# A helical minibinder against the ATP synthase epsilon chain

A phenylalanine sits on a strand of the ATP synthase epsilon chain from Mycoplasmopsis synoviae, among nonpolar side chains bordered by polar ones. This surface was the target for a series of variants of a 66-residue minibinder. Every structure and every effect on binding described here was computed, not measured.

Target sequence: MAKLKLTITTPSAIFYDDLVDIVTLRVNLGYKGFLPNASEFFSNIEPGTLTINYENSSDMIKCHIGSGLIYSNKESVNIITDDIVKIEDINLDALNKQKEMLENRLKENLRESLLKQVEEKLENINSRIKAYNEFKK

Starting binder: MTEVERTKKSFRLLELHAELAAKNNKEAKRILKEFKKKFKIYEKTEDEDLEEELYELLREYMKAMS

Folding the sequences together gives this model.
Amino acid sequence: MAKLKLTITTPSAIFYDDLVDIVTLRVNLGYKGFLPNASEFFSNIEPGTLTINYENSSDMIKCHIGSGLIYSNKESVNIITDDIVKIEDINLDALNKQKEMLENRLKENLRESLLKQVEEKLENINSRIKAYNEFKK
Amino acid sequence: MTEVERTKKSFRLLELHAELAAKNNKEAKRILKEFKKKFKIYEKTEDEDLEEELYELLREYMKAMS
């Protein structure tokens, strides 16, 4: 039936470029599925799981996306992001080590701007860990 | 992070991506130049009308690139 052209681009490369049945990701009001022939839409992306195609289909792909911009119309979805990874490629041990390092940084008396940076990075790491754990079980 | 802060981050990401993606597309480059100009003002003012203008330029940019 009808297909949607999905392009996901990072500053350095095209992450994904193919025809899909649906793409689902988190926007401001929650998870939203983008189907062919939908109305024009654009929004910031909230951290969470990005799912290509339908749950449990043979062509399903799950990613974590941490931020970005989505623009869609009837024929295409375009996603621009600096923070995407296939969940199967996530290194949980590396994430846990990075989390511990940042948590130790929070025990210091940090300036407000640095504190915000550490908190935002921890939020992203926790989102990745959550997506990984949900995918694996 | 507030919605305005996320919007600014997304627009900065668009600018970085577009510098390379549009290098051989005259119409997209023209649109990007106007986008950059208005975005610098938006970063300071956070004006809602200017935000709408930036989204319209994004639509034009995406059409030029498709």

## Helix 3, opposite the target's Phe42 and Tyr71

The swap K63E, in the binder's helix 3, left predicted binding about the same. Neither lysine nor glutamate made a steady target contact, which may be why reversing the charge mattered little. The starting design was kept.

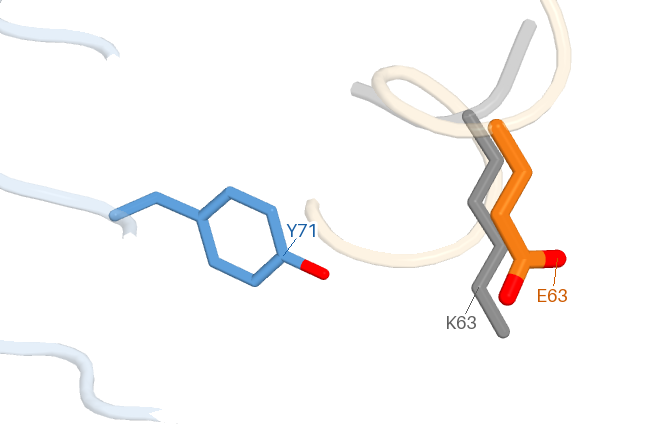
K63E near the target's Tyr71, with the old side chain in gray, the new one in orange and target residues in blue. Throughout, dashed lines are the polar contacts of just the one model drawn; the description keeps to bonds found in a majority of the models.

With L58F/R59T/M62R, the design was far less likely to bind, by the model. The binder's Leu58 had rested on the target's Leu69, and Met62 on its Tyr71, while Arg59 had lain against its Phe42 and formed a salt bridge with its Glu40. The variant could not be placed reliably. Disrupted nonpolar packing was a plausible cause, though no single swap could be blamed.

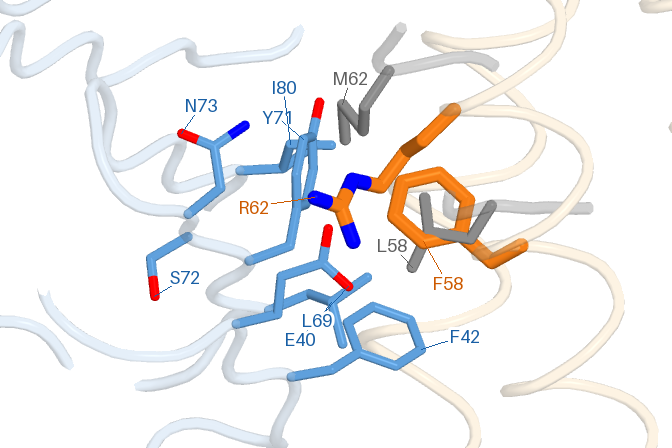
M62R and L58F, with target residues including Phe42, Leu69 and Tyr71.

R59I was predicted to bind about as well as the start. Isoleucine still touched the target's Phe42 but could not pair with its Glu40. The binder's Lys63 took up that salt bridge, perhaps offsetting the loss. The swap was not carried forward.

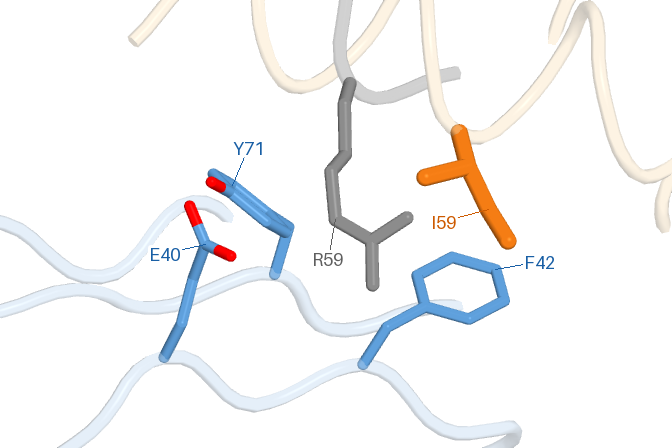
R59I beside the target's Glu40, Phe42 and Tyr71.

## Helix 1 along the target's strands

The helix 1 swaps R6H/T7Q/H17L made predicted binding far worse. The binder's Arg6 had formed a salt bridge with the target's Glu46, Thr7 had hydrogen-bonded to its Asn44, and His17 had leaned on its Thr9 and Ile80. No dependable complex emerged after the swaps, and their separate effects could not be read.

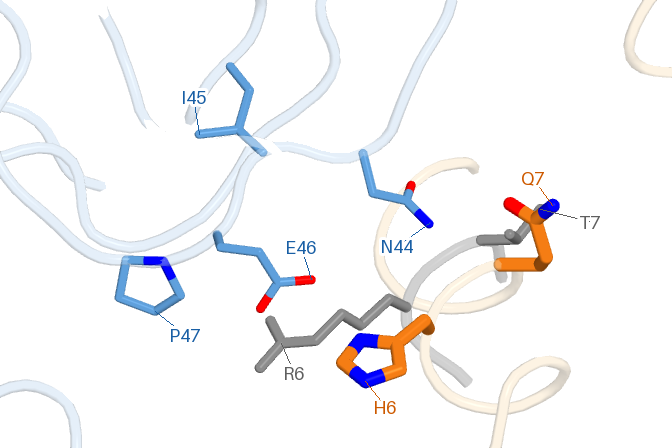
R6H and T7Q with the target's Asn44, Ile45, Glu46 and Pro47.

L13F made no appreciable difference to modelled binding. Leucine had contacted the target's Ile80, Thr81 and Asp82, whereas the larger ring met its Ser67, Gly68 and Leu69. The binder shifted, losing its Arg6 contacts and bringing its Tyr61 onto the target's Ile80. Gains and losses apparently balanced, and the start remained the best design so far.

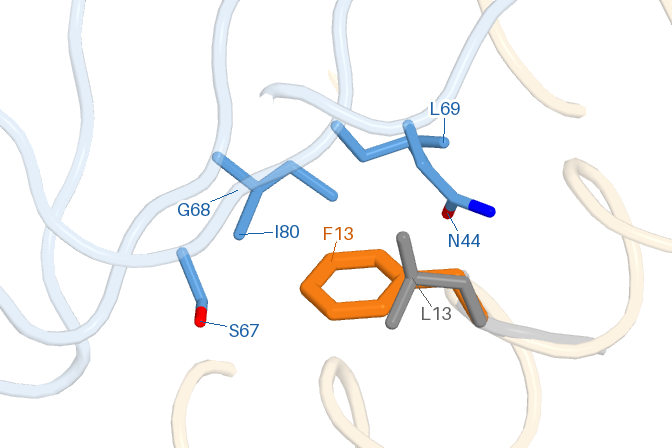
L13F, with the old binder laid onto the new pose, near the target's Ser67, Gly68, Leu69 and Ile80.

The S10D design was predicted to bind far better. Like serine, aspartate hydrogen-bonded to the target's Asn44 and touched its Leu69, although a bond to the backbone of its Gly68 disappeared. Among other adjustments, the binder's Arg6 gained a hydrogen bond to the target's Ile45 backbone, and the binder's Leu13 and Leu16 reached the target's Gly68 and Pro11, respectively. A carboxylate is a strong hydrogen-bond acceptor and may have seated helix 1 more favorably. This became the best design so far.

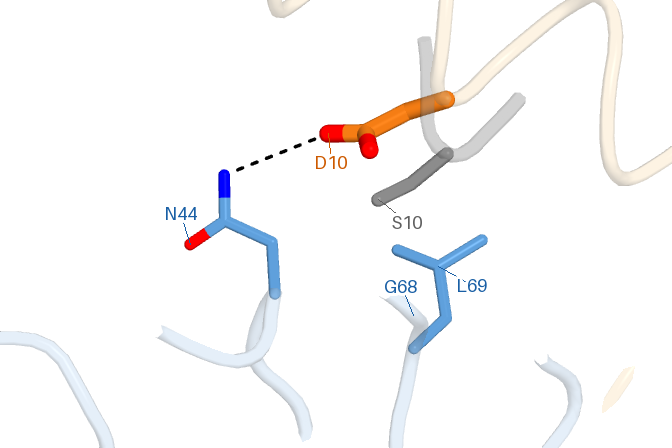
S10D with the target's Asn44, Gly68 and Leu69.

## Helix 3 and the target's Pro11 loop

Adding D49K in helix 3 made the design more likely to bind, by the model. Neither residue steadily touched the target, so the contacts did not explain the gain, though a longer-range effect of charge was possible. Lys49 was carried forward with Asp10.

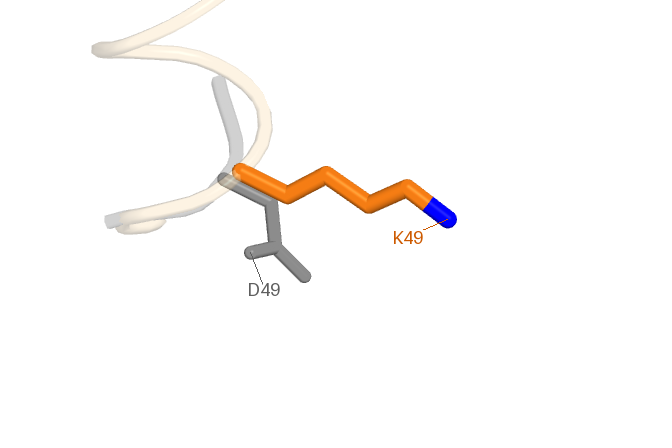
D49K, with no target residue close enough to be drawn.

After L16A, in helix 1, predicted binding was essentially unchanged. Alanine still reached the target's Pro11, suggesting that a methyl group was enough for this contact. Leucine was retained.

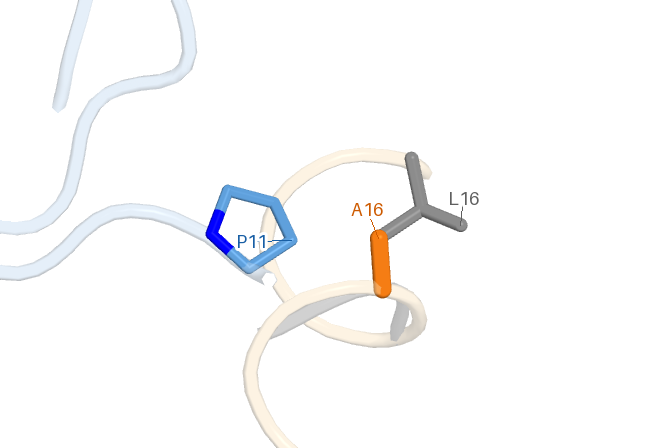
L16A next to the target's Pro11.

M62Q was predicted to bind far worse. In the best design so far, the binder's Met62 nestled among the target's Phe42, Leu69, Ile70, Tyr71 and Ile80. With glutamine, the model found no convincing bound arrangement. The two side chains are similar in length, so the likely problem was a polar amide in nonpolar surroundings.

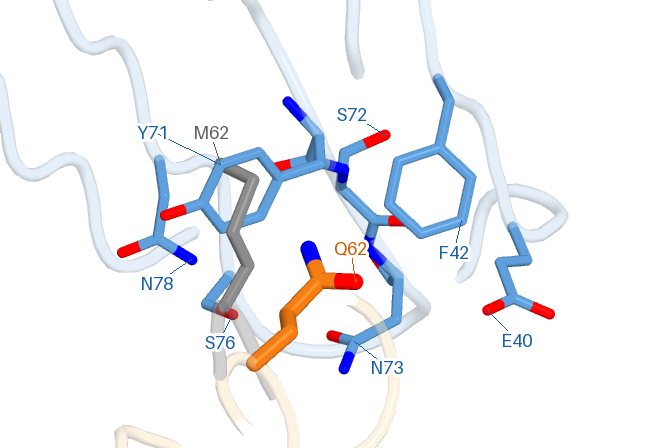
M62Q, with the old binder laid onto the new pose, near target residues including Phe42, Tyr71 and Asn78.

L16V left the design less likely to bind, by the model. Valine touched the target's Pro11 just as leucine had, so the contacts offered no explanation. Valine branches close to the backbone and suits a helix less well than leucine or alanine, which could account for the difference.

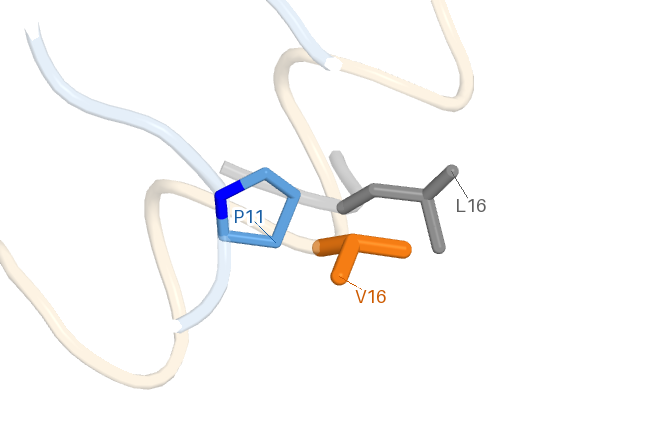
L16V next to the target's Pro11.

For L13Y/L16V/S66W, the prediction was far worse binding. The binder's Leu13 had fitted among the target's Pro11, Gly68, Ile80, Thr81 and Asp82, with Leu16 also on that proline and the terminal Ser66 on the target's Tyr71. The variant's placement was uncertain. The bulky rings may have added crowding to the cost of valine, but this design could not separate those effects.

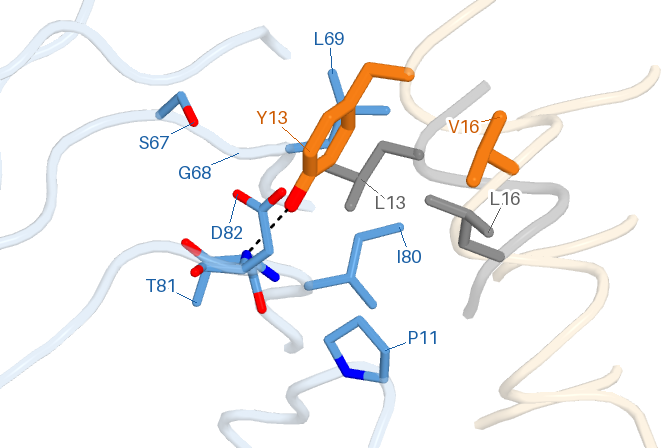
L13Y and L16V with target residues including Pro11, Gly68, Ile80 and Asp82.

## The middle of helix 1

D10T was predicted to bind worse. Threonine kept the hydrogen bond to the target's Asn44 and the contact with its Leu69, while the binder's Leu13 lost touch with the target's Pro11. Both serine and threonine ranked below aspartate, suggesting that this position favored a carboxylate over a hydroxyl.

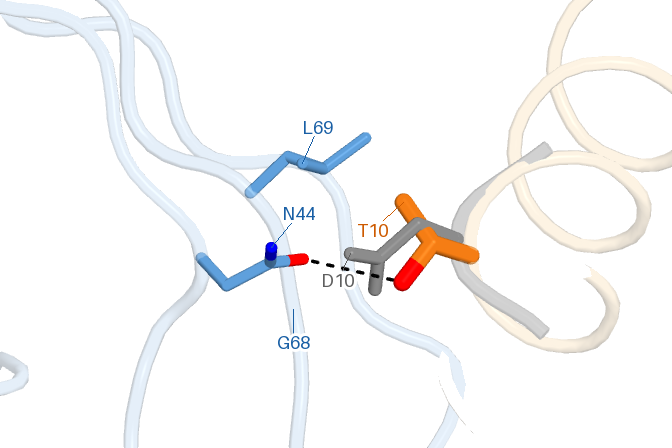
D10T with the target's Asn44, Gly68 and Leu69.

By the model, L16Y made binding far less likely. Tyrosine still lay against the target's Pro11, but the binder's Leu13 no longer did. The large ring may have held its neighbor away from the loop, a problem that a small alanine would not cause.

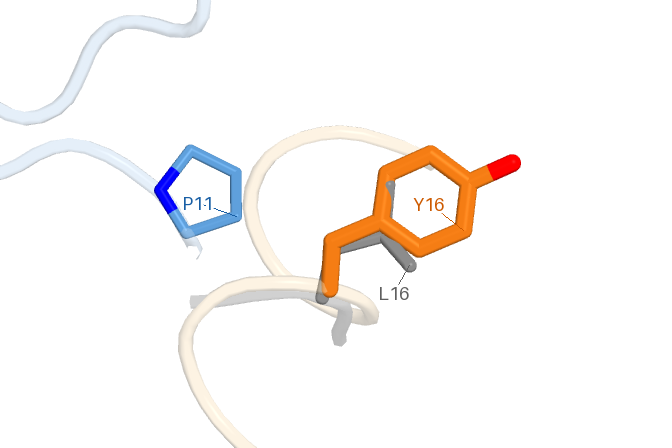
L16Y next to the target's Pro11.

L13F, now in the design carrying Asp10 and Lys49, was predicted to bind far worse. Phenylalanine preserved leucine's contacts with the target's Pro11, Ile80, Thr81 and Asp82, but not with its Gly68. That modest change did not readily explain so large a drop. The same swap had been neutral when the binder shifted, so this version may have had less freedom to accommodate a ring.

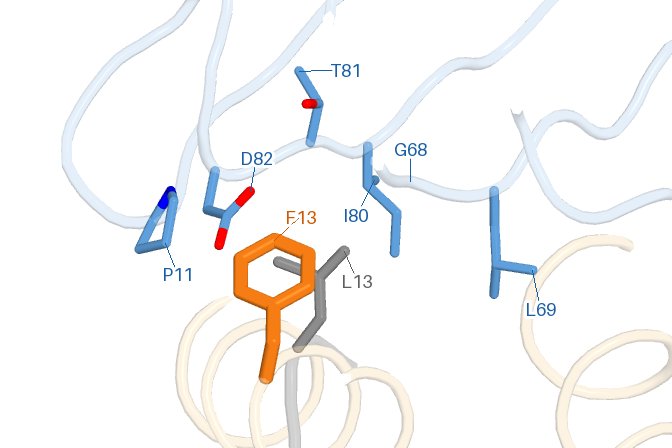
L13F among the target's Pro11, Gly68, Leu69, Ile80, Thr81 and Asp82.

## Across both contact helices

The combination L20F/L58I/R59I was predicted to bind better. On helix 1, Leu20 had only grazed the target's Pro11 and Ser12, and phenylalanine settled against both. On helix 3, Ile58 kept the contacts with the target's Phe42 and Leu69, while Ile59 stayed on the target's Phe42 and Tyr71 but gave up the salt bridge to its Glu40. Fuller nonpolar packing may have helped, although no swap could be credited alone. All three entered the best design so far.

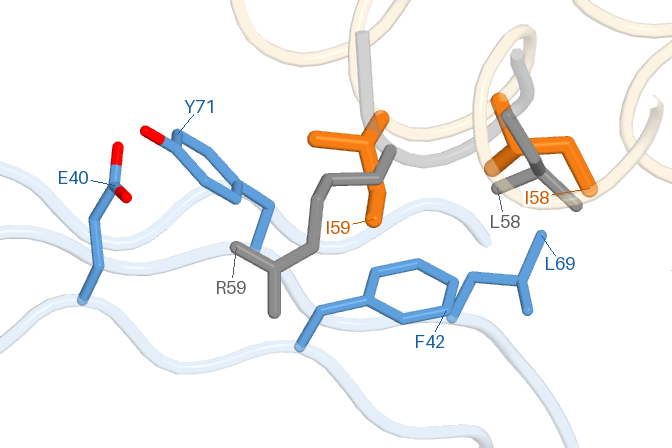
R59I and L58I with the target's Glu40, Phe42, Leu69 and Tyr71.

With H17S, the model rated binding less likely. Histidine had hydrogen-bonded to the target's Thr9 and pressed against its Thr9, Pro11 and Ile80. Serine only skimmed that surface and was probably too short to do either job, so histidine stayed.

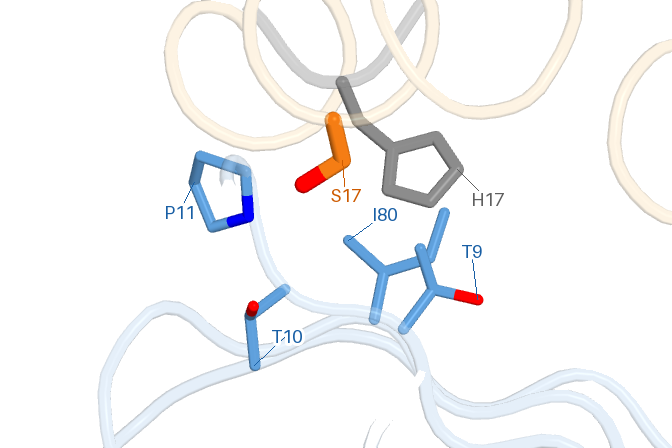
H17S with the target's Thr9, Thr10, Pro11 and Ile80.

E5D/R6P/L13A gave far worse predicted binding. The binder's Glu5 and Arg6 had formed salt bridges with the target's Lys116 and Glu46, respectively, and their replacements made no lasting contact. The binder's Ala13 merely brushed the target's Leu69 and Ile80. Lost charge pairs, lost packing and proline's tendency to disrupt helices could each have contributed.

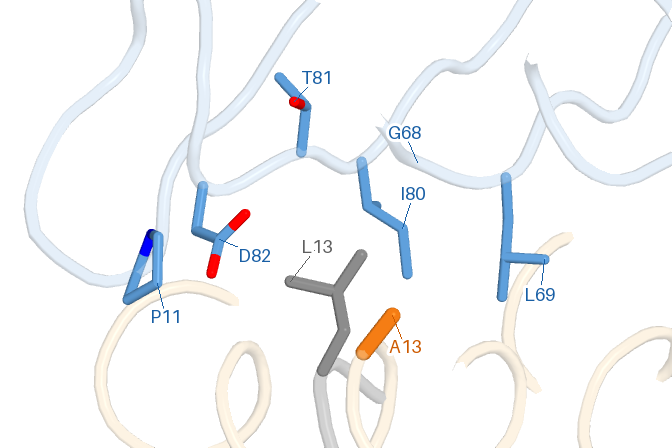
L13A among the target's Pro11, Gly68, Leu69, Ile80, Thr81 and Asp82.

## The interface as a whole

The best design overall carried S10D/L20F/D49K/L58I/R59I. It was predicted to bind far better than the start, with a confidently modelled interface.

Final binder: MTEVERTKKDFRLLELHAEFAAKNNKEAKRILKEFKKKFKIYEKTEDEKLEEELYELIIEYMKAMS

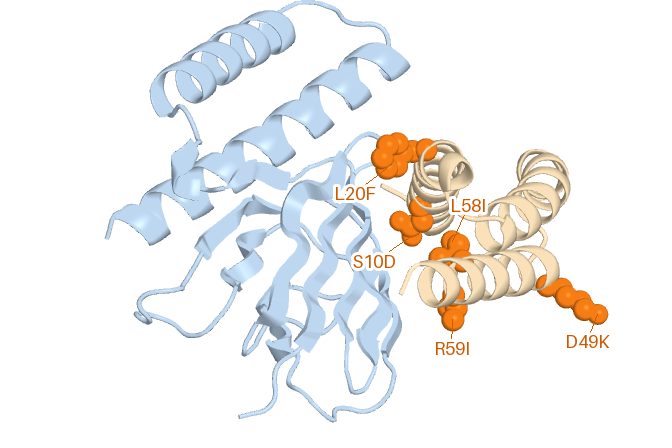
The final complex, with the target in pale blue, the binder in pale orange and side chains that differ from the start as orange spheres.

On the binder's helix 1, the predictions favored aspartate at position 10, facing the target's Asn44, and leucine at 13 and histidine at 17, covering the target's Pro11 and Ile80. Position 16 accepted leucine or alanine. The binder's Glu5 and Arg6 supplied complementary charges, though neither was tested alone.

On helix 3, they favored methionine at 62 and nonpolar side chains at 58 and 59 over the target's Phe42, Leu69 and Tyr71. The two isoleucines improved the prediction only as part of a set with the binder's Phe20. Away from the contacts, lysine was preferred to aspartate at 49.

The predictions argued against a polar amide at binder position 62, serine or threonine at 10, valine or tyrosine at 16, serine at 17, and an aromatic ring at 13 once Asp10 and Lys49 were in place.